Engineer: This site on large ribosomal subunit protein bL9 is largely helical, with charged and polar side chains interspersed among oily ones. How does a binder cover the oily parts without stranding the charges?

The target sequence is: MKVLLIKDVKALGKAGEIKEVKDGYGQNFLIAKGFAKAATNEVLRKYESDKKKEAENLRFEIANLEKLKEELSKITLEISKPVGANGSLFGGVTKDEIAHALKEQSHIEIDKKSLECDTLKSLGIHEVSVKLGHAIHAKFNINIKAE

The starting design, a 94-residue helical minibinder, is: SSREQEYRRLNILLFQIMRRARKFIEEPGTPEGRRAARQMTEFFRALFALAERLGDPRLEPVLRAARALQEAVERGEAPEVIRRRLEEVNRLQQ

The predicted pose of the binder on its target:
């Protein structure tokens, strides 16, 4: 019988491949355990439709993240910190503070662990990177001002 | 400018809403899908408050589409209906 693999099967093939197998192995193992489906025209059309829909959803997510990256590149967060005698910060601006400012000022929720920066320790403009997922990294500016 | 930053915030809210709506459609009965729905509630509230402050009639088409999306999610409408509302928001944001 011919089967469409819907999961990778060691020593047989990868998802999306059509394989000729013995009827018992195909029916009682591959199909019964959910590794494959009978390679009918209906099953093949459904599989290709589902794969197309998955690809479209992924493209939508990536396009949305690319637009978010573009918008992030145009913002500057404002953070005020107390300073010492020589304009040095009393403590730095942490990832927690950056993530909070990003949420409050721009309505972007991120895990602080996605921020690619050290504690910021000087006044002025800093560029900070953040991982958005799908290997997409965004950059935005932070202006640290004296209180 | 400050007004330019407000329009950026509005666009960011729309992107966040669209991303959460897609997650909700894909995983409606899961903890992840329910979290996406709760996040959308917060984002819709912020979006409409910001839009009211801006008072820009050019935003009305996208805001109407966003309201329709909000209502479809809140009513638990079919995934295809929610997807259609999402696609209209995406089209109008362009």
């Amino acid at each position: 019988m011919k089967v469409l693999l819907i999961k990778d099967v060691k020593a047989l093939g990868k998802a999306g491949e059509i394989k000729e197998v013995k009827d018992g192995y195909g029916q009682n193992f591959l199909i019964a355990k959910g590794f494959a489906k009978a390679a009918t025209n209906e099953v093949l059309r459904k599989y290709e439709s589902d794969k197309k829909k998955e690809a479209e959803n992924l493209r939508f997510e990536i396009a949305n993240l690319e637009k978010l990256k573009e918008e992030l590149s145009k913002i500057t967060l404002e953070i005020s910190k107390p300073v010492g005698a020589n304009g040095s910060l009393f403590g730095g601006v942490t990832k927690d503070e950056i993530a909070h400012a990003l949420k409050e000022q721009s309505h972007i929720e991120i895990d602080k662990k996605s921020l690619e920066c050290d504690t910021l320790k000087s006044l002025g403009i800093h560029e900070v990177s953040v991982k958005l997922g799908h290997a997409i990294h965004a950059k935005f500016n932070i202006n640290i001002k004296a209180e | 400018s400050s007004r330019e930053q407000e329009y950026r915030r509005l666009n960011i809210l729309l992107f966040q809403i669209m991303r959460r709506a897609r997650k909700f459609i894909e995983e409606p009965g899961t903890p992840e899908g329910r979290r996406a729905a709760r996040q959308m509630t917060e984002f819709f509230r912020a979006l409409f408050a910001l839009a009211e402050r801006l008072g820009d009639p050019r935003l009305e088409p996208v805001l109407r589409a966003a309201r329709a999306l909000q209502e479809a999610v809140e009513r638990g409408e079919a995934p295809e209906v929610i997807r259609r509302r999402l696609e209209e928001v995406n089209r109008l944001q362009q």

Analyst: The starting design has no reliably placed position on the target. Every structure and outcome here is computed, and none is measured. Each design is compared with the parent, the best design so far.

Engineer: All edits are to the binder. What about Ile12 to Thr and Phe15 to Lys in helix 1, with Asn90 to Trp in helix 4?

Analyst: This is a poorer predicted binder. Helix 1 gives up oily surface, but neither version docks convincingly, so no contact explains the loss.

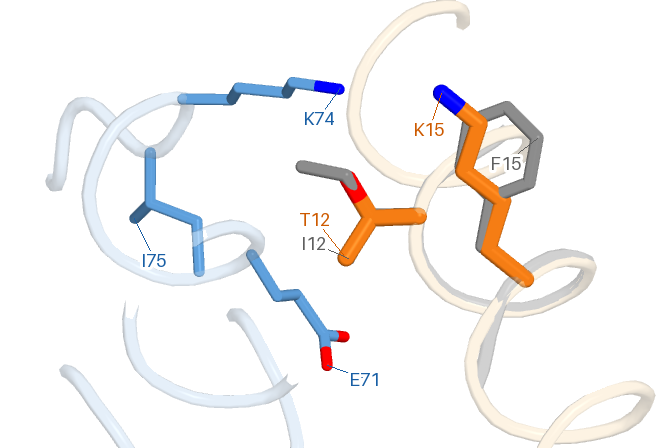
Thr12 and Lys15 with target Glu71, Lys74 and Ile75, the old binder overlaid on the new pose; close-ups show old side chains gray, new ones orange and target residues blue. Only one of the repeated predictions is pictured each time, with dashes for its possible hydrogen bonds; the discussion ignores those that don't recur across predictions.

Engineer: Gln39 to Glu and Phe43 to Ile in helix 2, plus Gln94 to Leu at the tail?

Analyst: Predicted affinity is lower. The placement stays uncertain, and the effects of the edits cannot be separated.

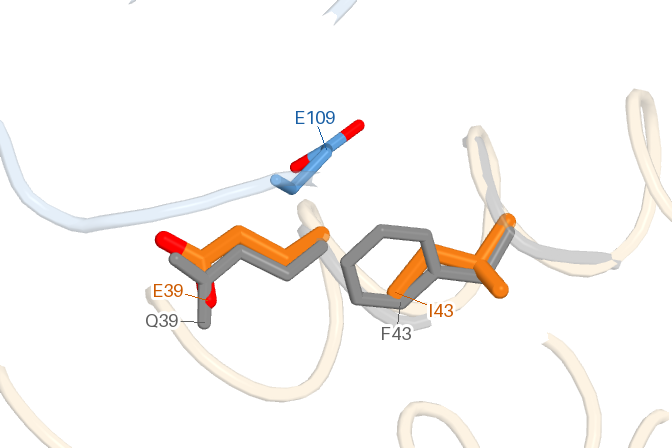
Gln39 to Glu and Phe43 to Ile with target Glu109, the old binder overlaid on the new pose.

Engineer: Glu87 to Arg alone, in helix 4?

Analyst: The charge reversal lowers predicted affinity, with no dependable interface to show why.

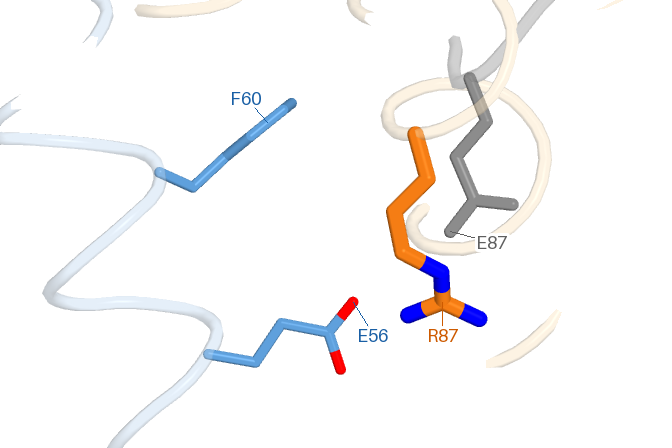
Glu87 to Arg with target Glu56 and Phe60.

Engineer: Gln5 to Ser and Leu13 to Phe in helix 1, with Gln39 to Glu?

Analyst: It is a poorer predicted binder, and still has no settled position.

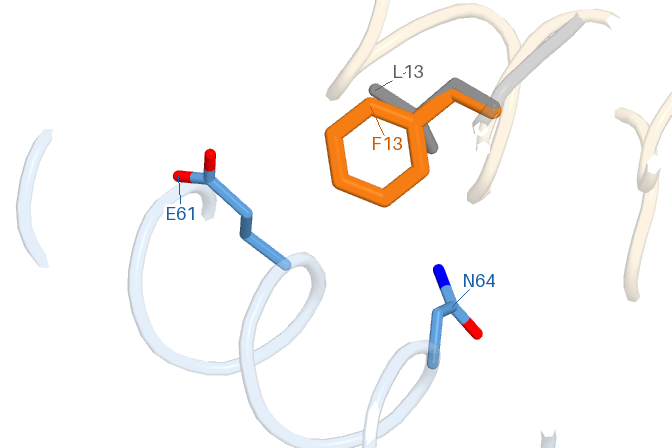
Leu13 to Phe with target Glu61 and Asn64, the old binder overlaid on the new pose.

Engineer: Gln16 to Tyr, in helix 1?

Analyst: Predicted affinity falls. A flexible amide becomes a bulky ring, though its partners cannot be identified with confidence.

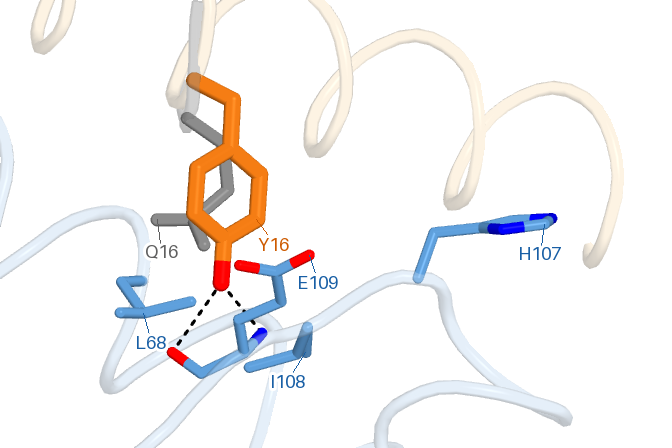
Gln16 to Tyr with target Leu68, His107, Ile108 and Glu109.

Engineer: Phe15 to Tyr, with Glu42 to Ser and Ala46 to Ser in helix 2?

Analyst: These added hydroxyls give a poorer predicted binder. Serine tends to weaken helices, but that is only a possible reason, since the docking remains unresolved.

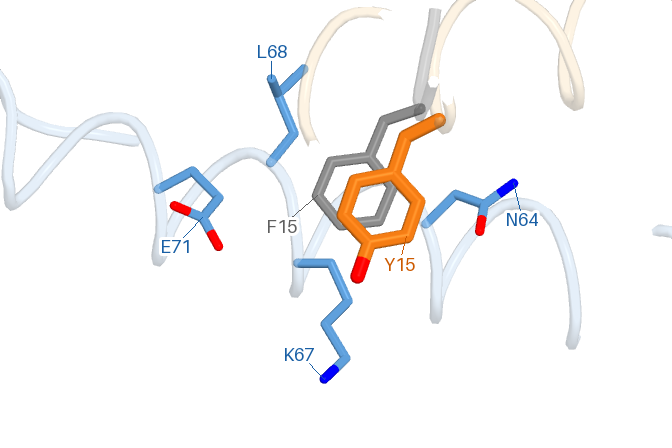
Phe15 to Tyr with target Asn64, Lys67, Leu68 and Glu71.

Engineer: Glu26 to Pro in helix 1, Glu42 to Ala, and Leu86 to Arg in helix 4?

Analyst: Predicted affinity is lower. Proline can disrupt a helix and arginine replaces an oily side chain poorly, but no trustworthy contacts support either explanation.

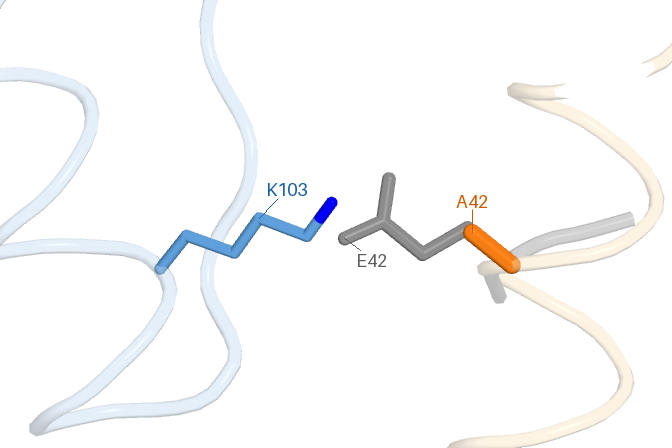
Glu42 to Ala with target Lys103, the old binder overlaid on the new pose.

Engineer: Arg9 to Met and Ile12 to Tyr in helix 1, with Phe43 to Tyr?

Analyst: The result is a poorer predicted binder, again without a definite placement.

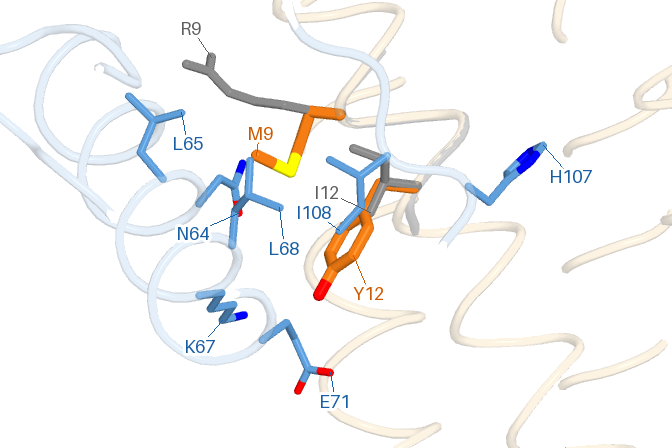
Met9 and Tyr12 with target Asn64, Leu65, Lys67, Leu68, Glu71, His107 and Ile108, the old binder overlaid on the new pose.

Engineer: Ala46 to Glu by itself?

Analyst: Adding this charge lowers predicted affinity. The complex is too uncertain to supply a reason.

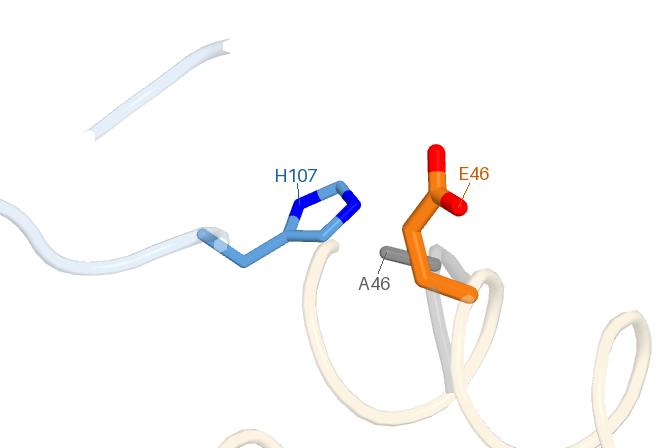
Ala46 to Glu with target His107.

Engineer: Leu13 to Val?

Analyst: Predicted affinity is about unchanged. The smaller side chain leaves the docking unresolved, and the starting design remains the parent.

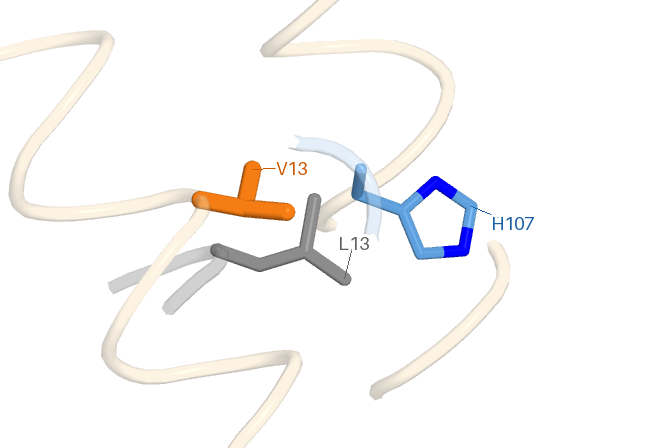
Leu13 to Val with target His107.

Engineer: Arg8 to Ala and Arg9 to Tyr in helix 1, with Gln94 to Glu?

Analyst: This is a far better predicted binder, and it becomes the parent. A defined interface appears: binder Ala8 rests against target Lys74, and Tyr9 lies against target Ile75, Gln105 and Ser106. Glu94 has no consistent partner here. Replacing the long, positive Arg8 may relieve crowding and repulsion near Lys74, but the edits arrive together, so none earns sole credit.

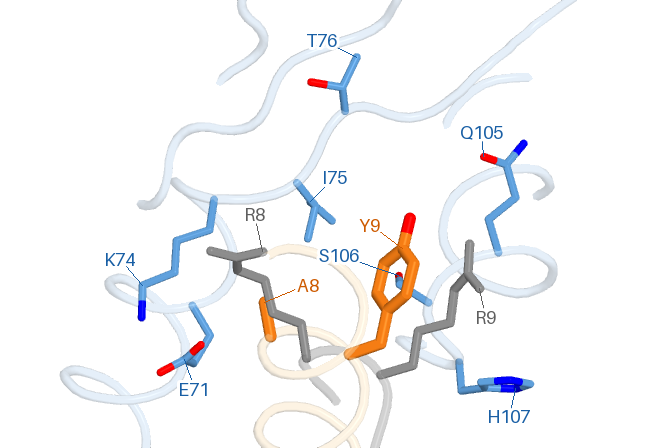
Arg8 to Ala and Arg9 to Tyr with target Glu71, Lys74, Ile75, Thr76, Gln105, Ser106 and His107.

Engineer: What does Glu87 to Arg do on this parent?

Analyst: Predicted affinity stays about level, so the parent stands. Neither side chain holds a contact with the target. Elsewhere, binder Asn11 gains a hydrogen bond to target Glu71, and binder Glu42 no longer sits near the like-charged target Glu109, without a net benefit. The same edit hurt the starting design, so its effect depends on the background.

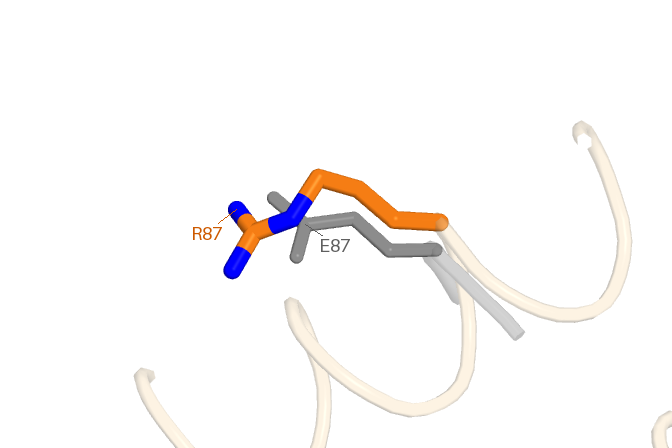
Glu87 to Arg, with no target residue close enough to draw.

Engineer: Tyr9 back to Arg, Leu63 to Ile in helix 3, and Asn90 to Tyr?

Analyst: Predicted affinity is higher, and all these edits pass into the new parent. Arg9 keeps the contact with target Ile75 and trades the ring's packing against Gln105 and Ser106 for a hydrogen bond to the Gln105 backbone. Position 63 stays off the interface, while position 90 goes from grazing target Lys67 to grazing Asn64. Binder Asn11 bonds to Glu71, and Ile12 meets Ile75 as Gln5 leaves it. No edit is isolated, but the earlier large gain evidently does not need Tyr9 to persist.

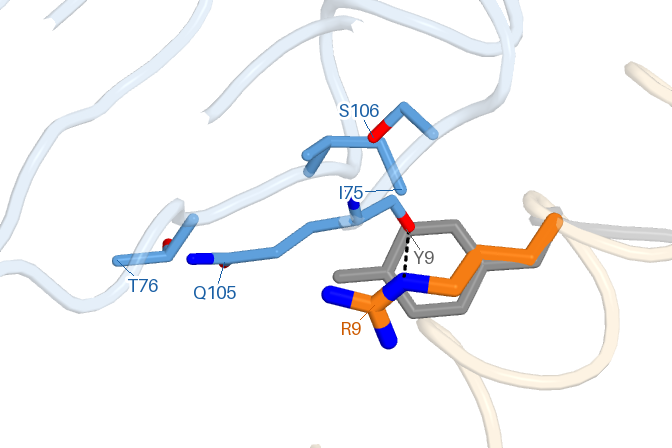
Tyr9 to Arg with target Ile75, Thr76, Gln105 and Ser106.

Engineer: Gln5 to Glu?

Analyst: It is a comparable predicted binder, and Gln5 stays. Glutamate keeps the hydrogen bond to the backbone of target Thr76 but loses the packing against that residue. Binder Ile12 and Glu26 pick up target Leu72 and Asn57, while Phe15 leaves Asn64. The bond may matter more than the charge, since both side chains can accept one.

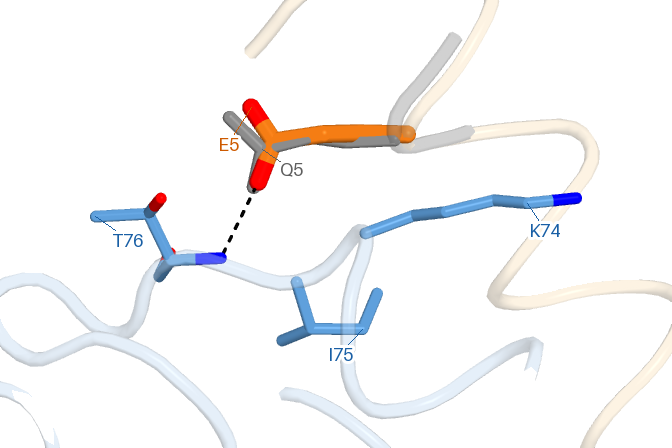
Gln5 to Glu with target Lys74, Ile75 and Thr76.

Engineer: Arg9 to Trp?

Analyst: Predicted affinity is far lower, so Arg9 stays. Tryptophan lies against target Ile75, Gln105 and Ser106, and binder Gln5 regains Ile75, but the hydrogen bond to the Gln105 backbone disappears. That probably contributes. However, tyrosine has the same neighbors and also lacks the bond in a design that docks, so tryptophan's bulk may be an added cost.

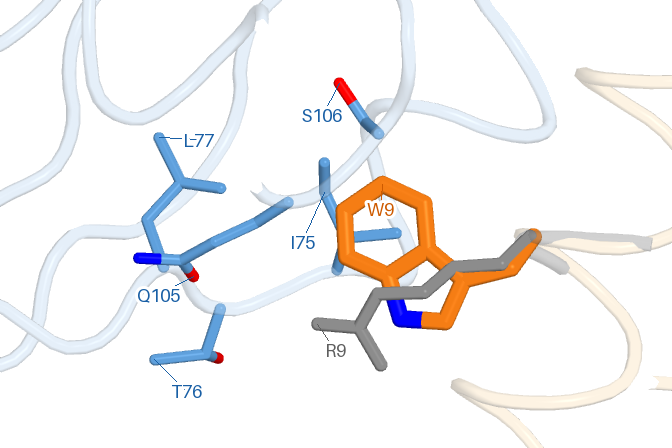
Arg9 to Trp with target Ile75, Thr76, Leu77, Gln105 and Ser106.

Engineer: Phe15 to Ile?

Analyst: This makes a better predicted binder and the new parent. Isoleucine keeps the ring's contacts with target Asn64, Lys67 and Leu68, giving up Glu71. Meanwhile binder Met18 and Leu86 reach target Phe60, and Glu26 reaches Asn57. The smaller oily side chain plausibly lets the helices settle closer, improving the fit farther along.

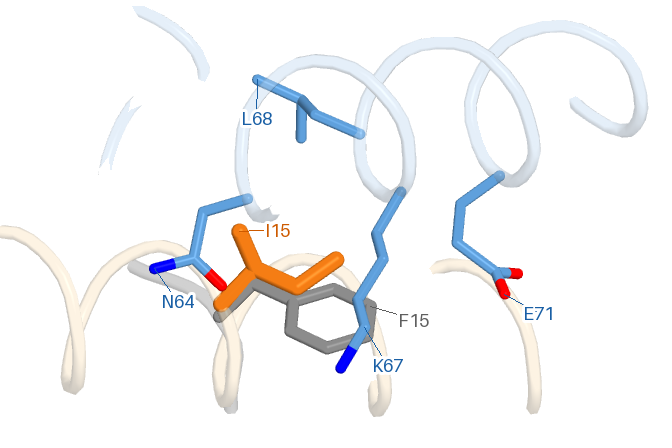
Phe15 to Ile with target Asn64, Lys67, Leu68 and Glu71.

Engineer: Asn11 to Arg and Arg22 to Gln in helix 1, with Thr41 to Ala in helix 2?

Analyst: Predicted affinity is essentially the same, and the parent is kept. Arg11 replaces the hydrogen bond to target Glu71 with a salt bridge, but it also puts positive charge near target Lys74, which may cancel the benefit. Gln22 preserves arginine's hydrogen bond to target Asn57 and its contact with Phe60. Position 41 has no lasting target contact either way.

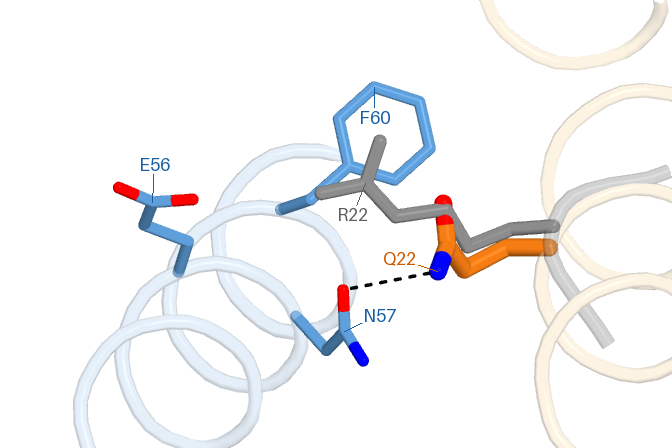
Arg22 to Gln with target Glu56, Asn57 and Phe60.

Engineer: Gln5 to Ala, Leu13 to Tyr and Arg22 to Gln?

Analyst: That is a poorer predicted binder. Ala5 cannot make the side-chain hydrogen bond to the target's Thr76 backbone and only brushes Lys74 and Ile75. Tyr13 meets target His107 as leucine does, Gln22 again holds Asn57 and Phe60, and binder Arg9 gains a bond to target Ser106. Losing the bond at position 5 is a plausible cause, though the larger ring at 13 could also contribute.

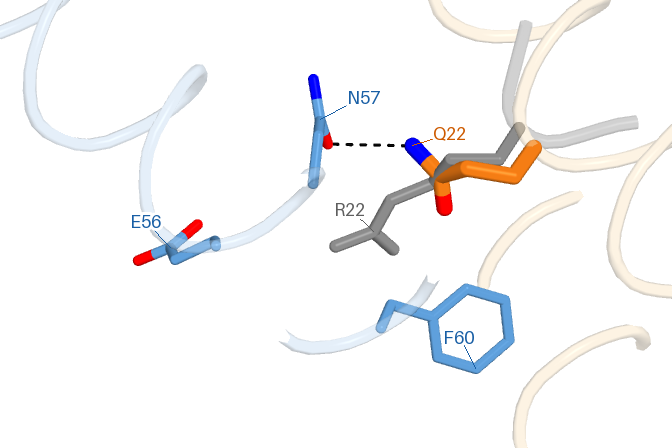
Arg22 to Gln with target Glu56, Asn57 and Phe60.

Engineer: Which design is best overall?

Analyst: The parent that gains Ile15. It carries Arg8 to Ala, Phe15 to Ile, Leu63 to Ile, Asn90 to Tyr and Gln94 to Glu. It is a far better predicted binder than the start, with a confidently modelled interface.

Its sequence is: SSREQEYARLNILLIQIMRRARKFIEEPGTPEGRRAARQMTEFFRALFALAERLGDPRLEPVIRAARALQEAVERGEAPEVIRRRLEEVYRLQE

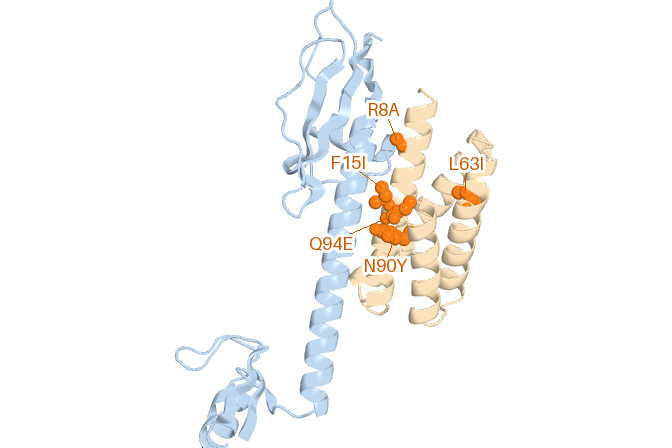
The final complex, with the target pale blue, the binder pale orange and side chains that differ from the start as orange spheres.

Engineer: So what does this target want from a binder?

Analyst: The predictions favor a long helix with an oily center and polar anchors. Binder Ile12 meets target Leu68, Glu71, Ile75 and Ile108, with the compact Ile15 alongside. Met18, Leu86 and Tyr90 gather around target Phe60, while Leu13 and Phe43 cover His107.

Around that center, the predictions favor hydrogen-bonding side chains: binder Gln5, Arg9 and Gln16 reach the backbones of target Thr76, Gln105 and His107, while Asn11 and Arg22 bond to Glu71 and Asn57. Binder Arg19 and Glu94 form salt bridges with target Glu61 and Lys67.

They also favor isoleucine over phenylalanine at 15, and argue against tryptophan at 9. More tentatively, they favor keeping position 8 small, retaining a hydrogen-bonding side chain at 5, and avoiding added positive charge beside target Lys74.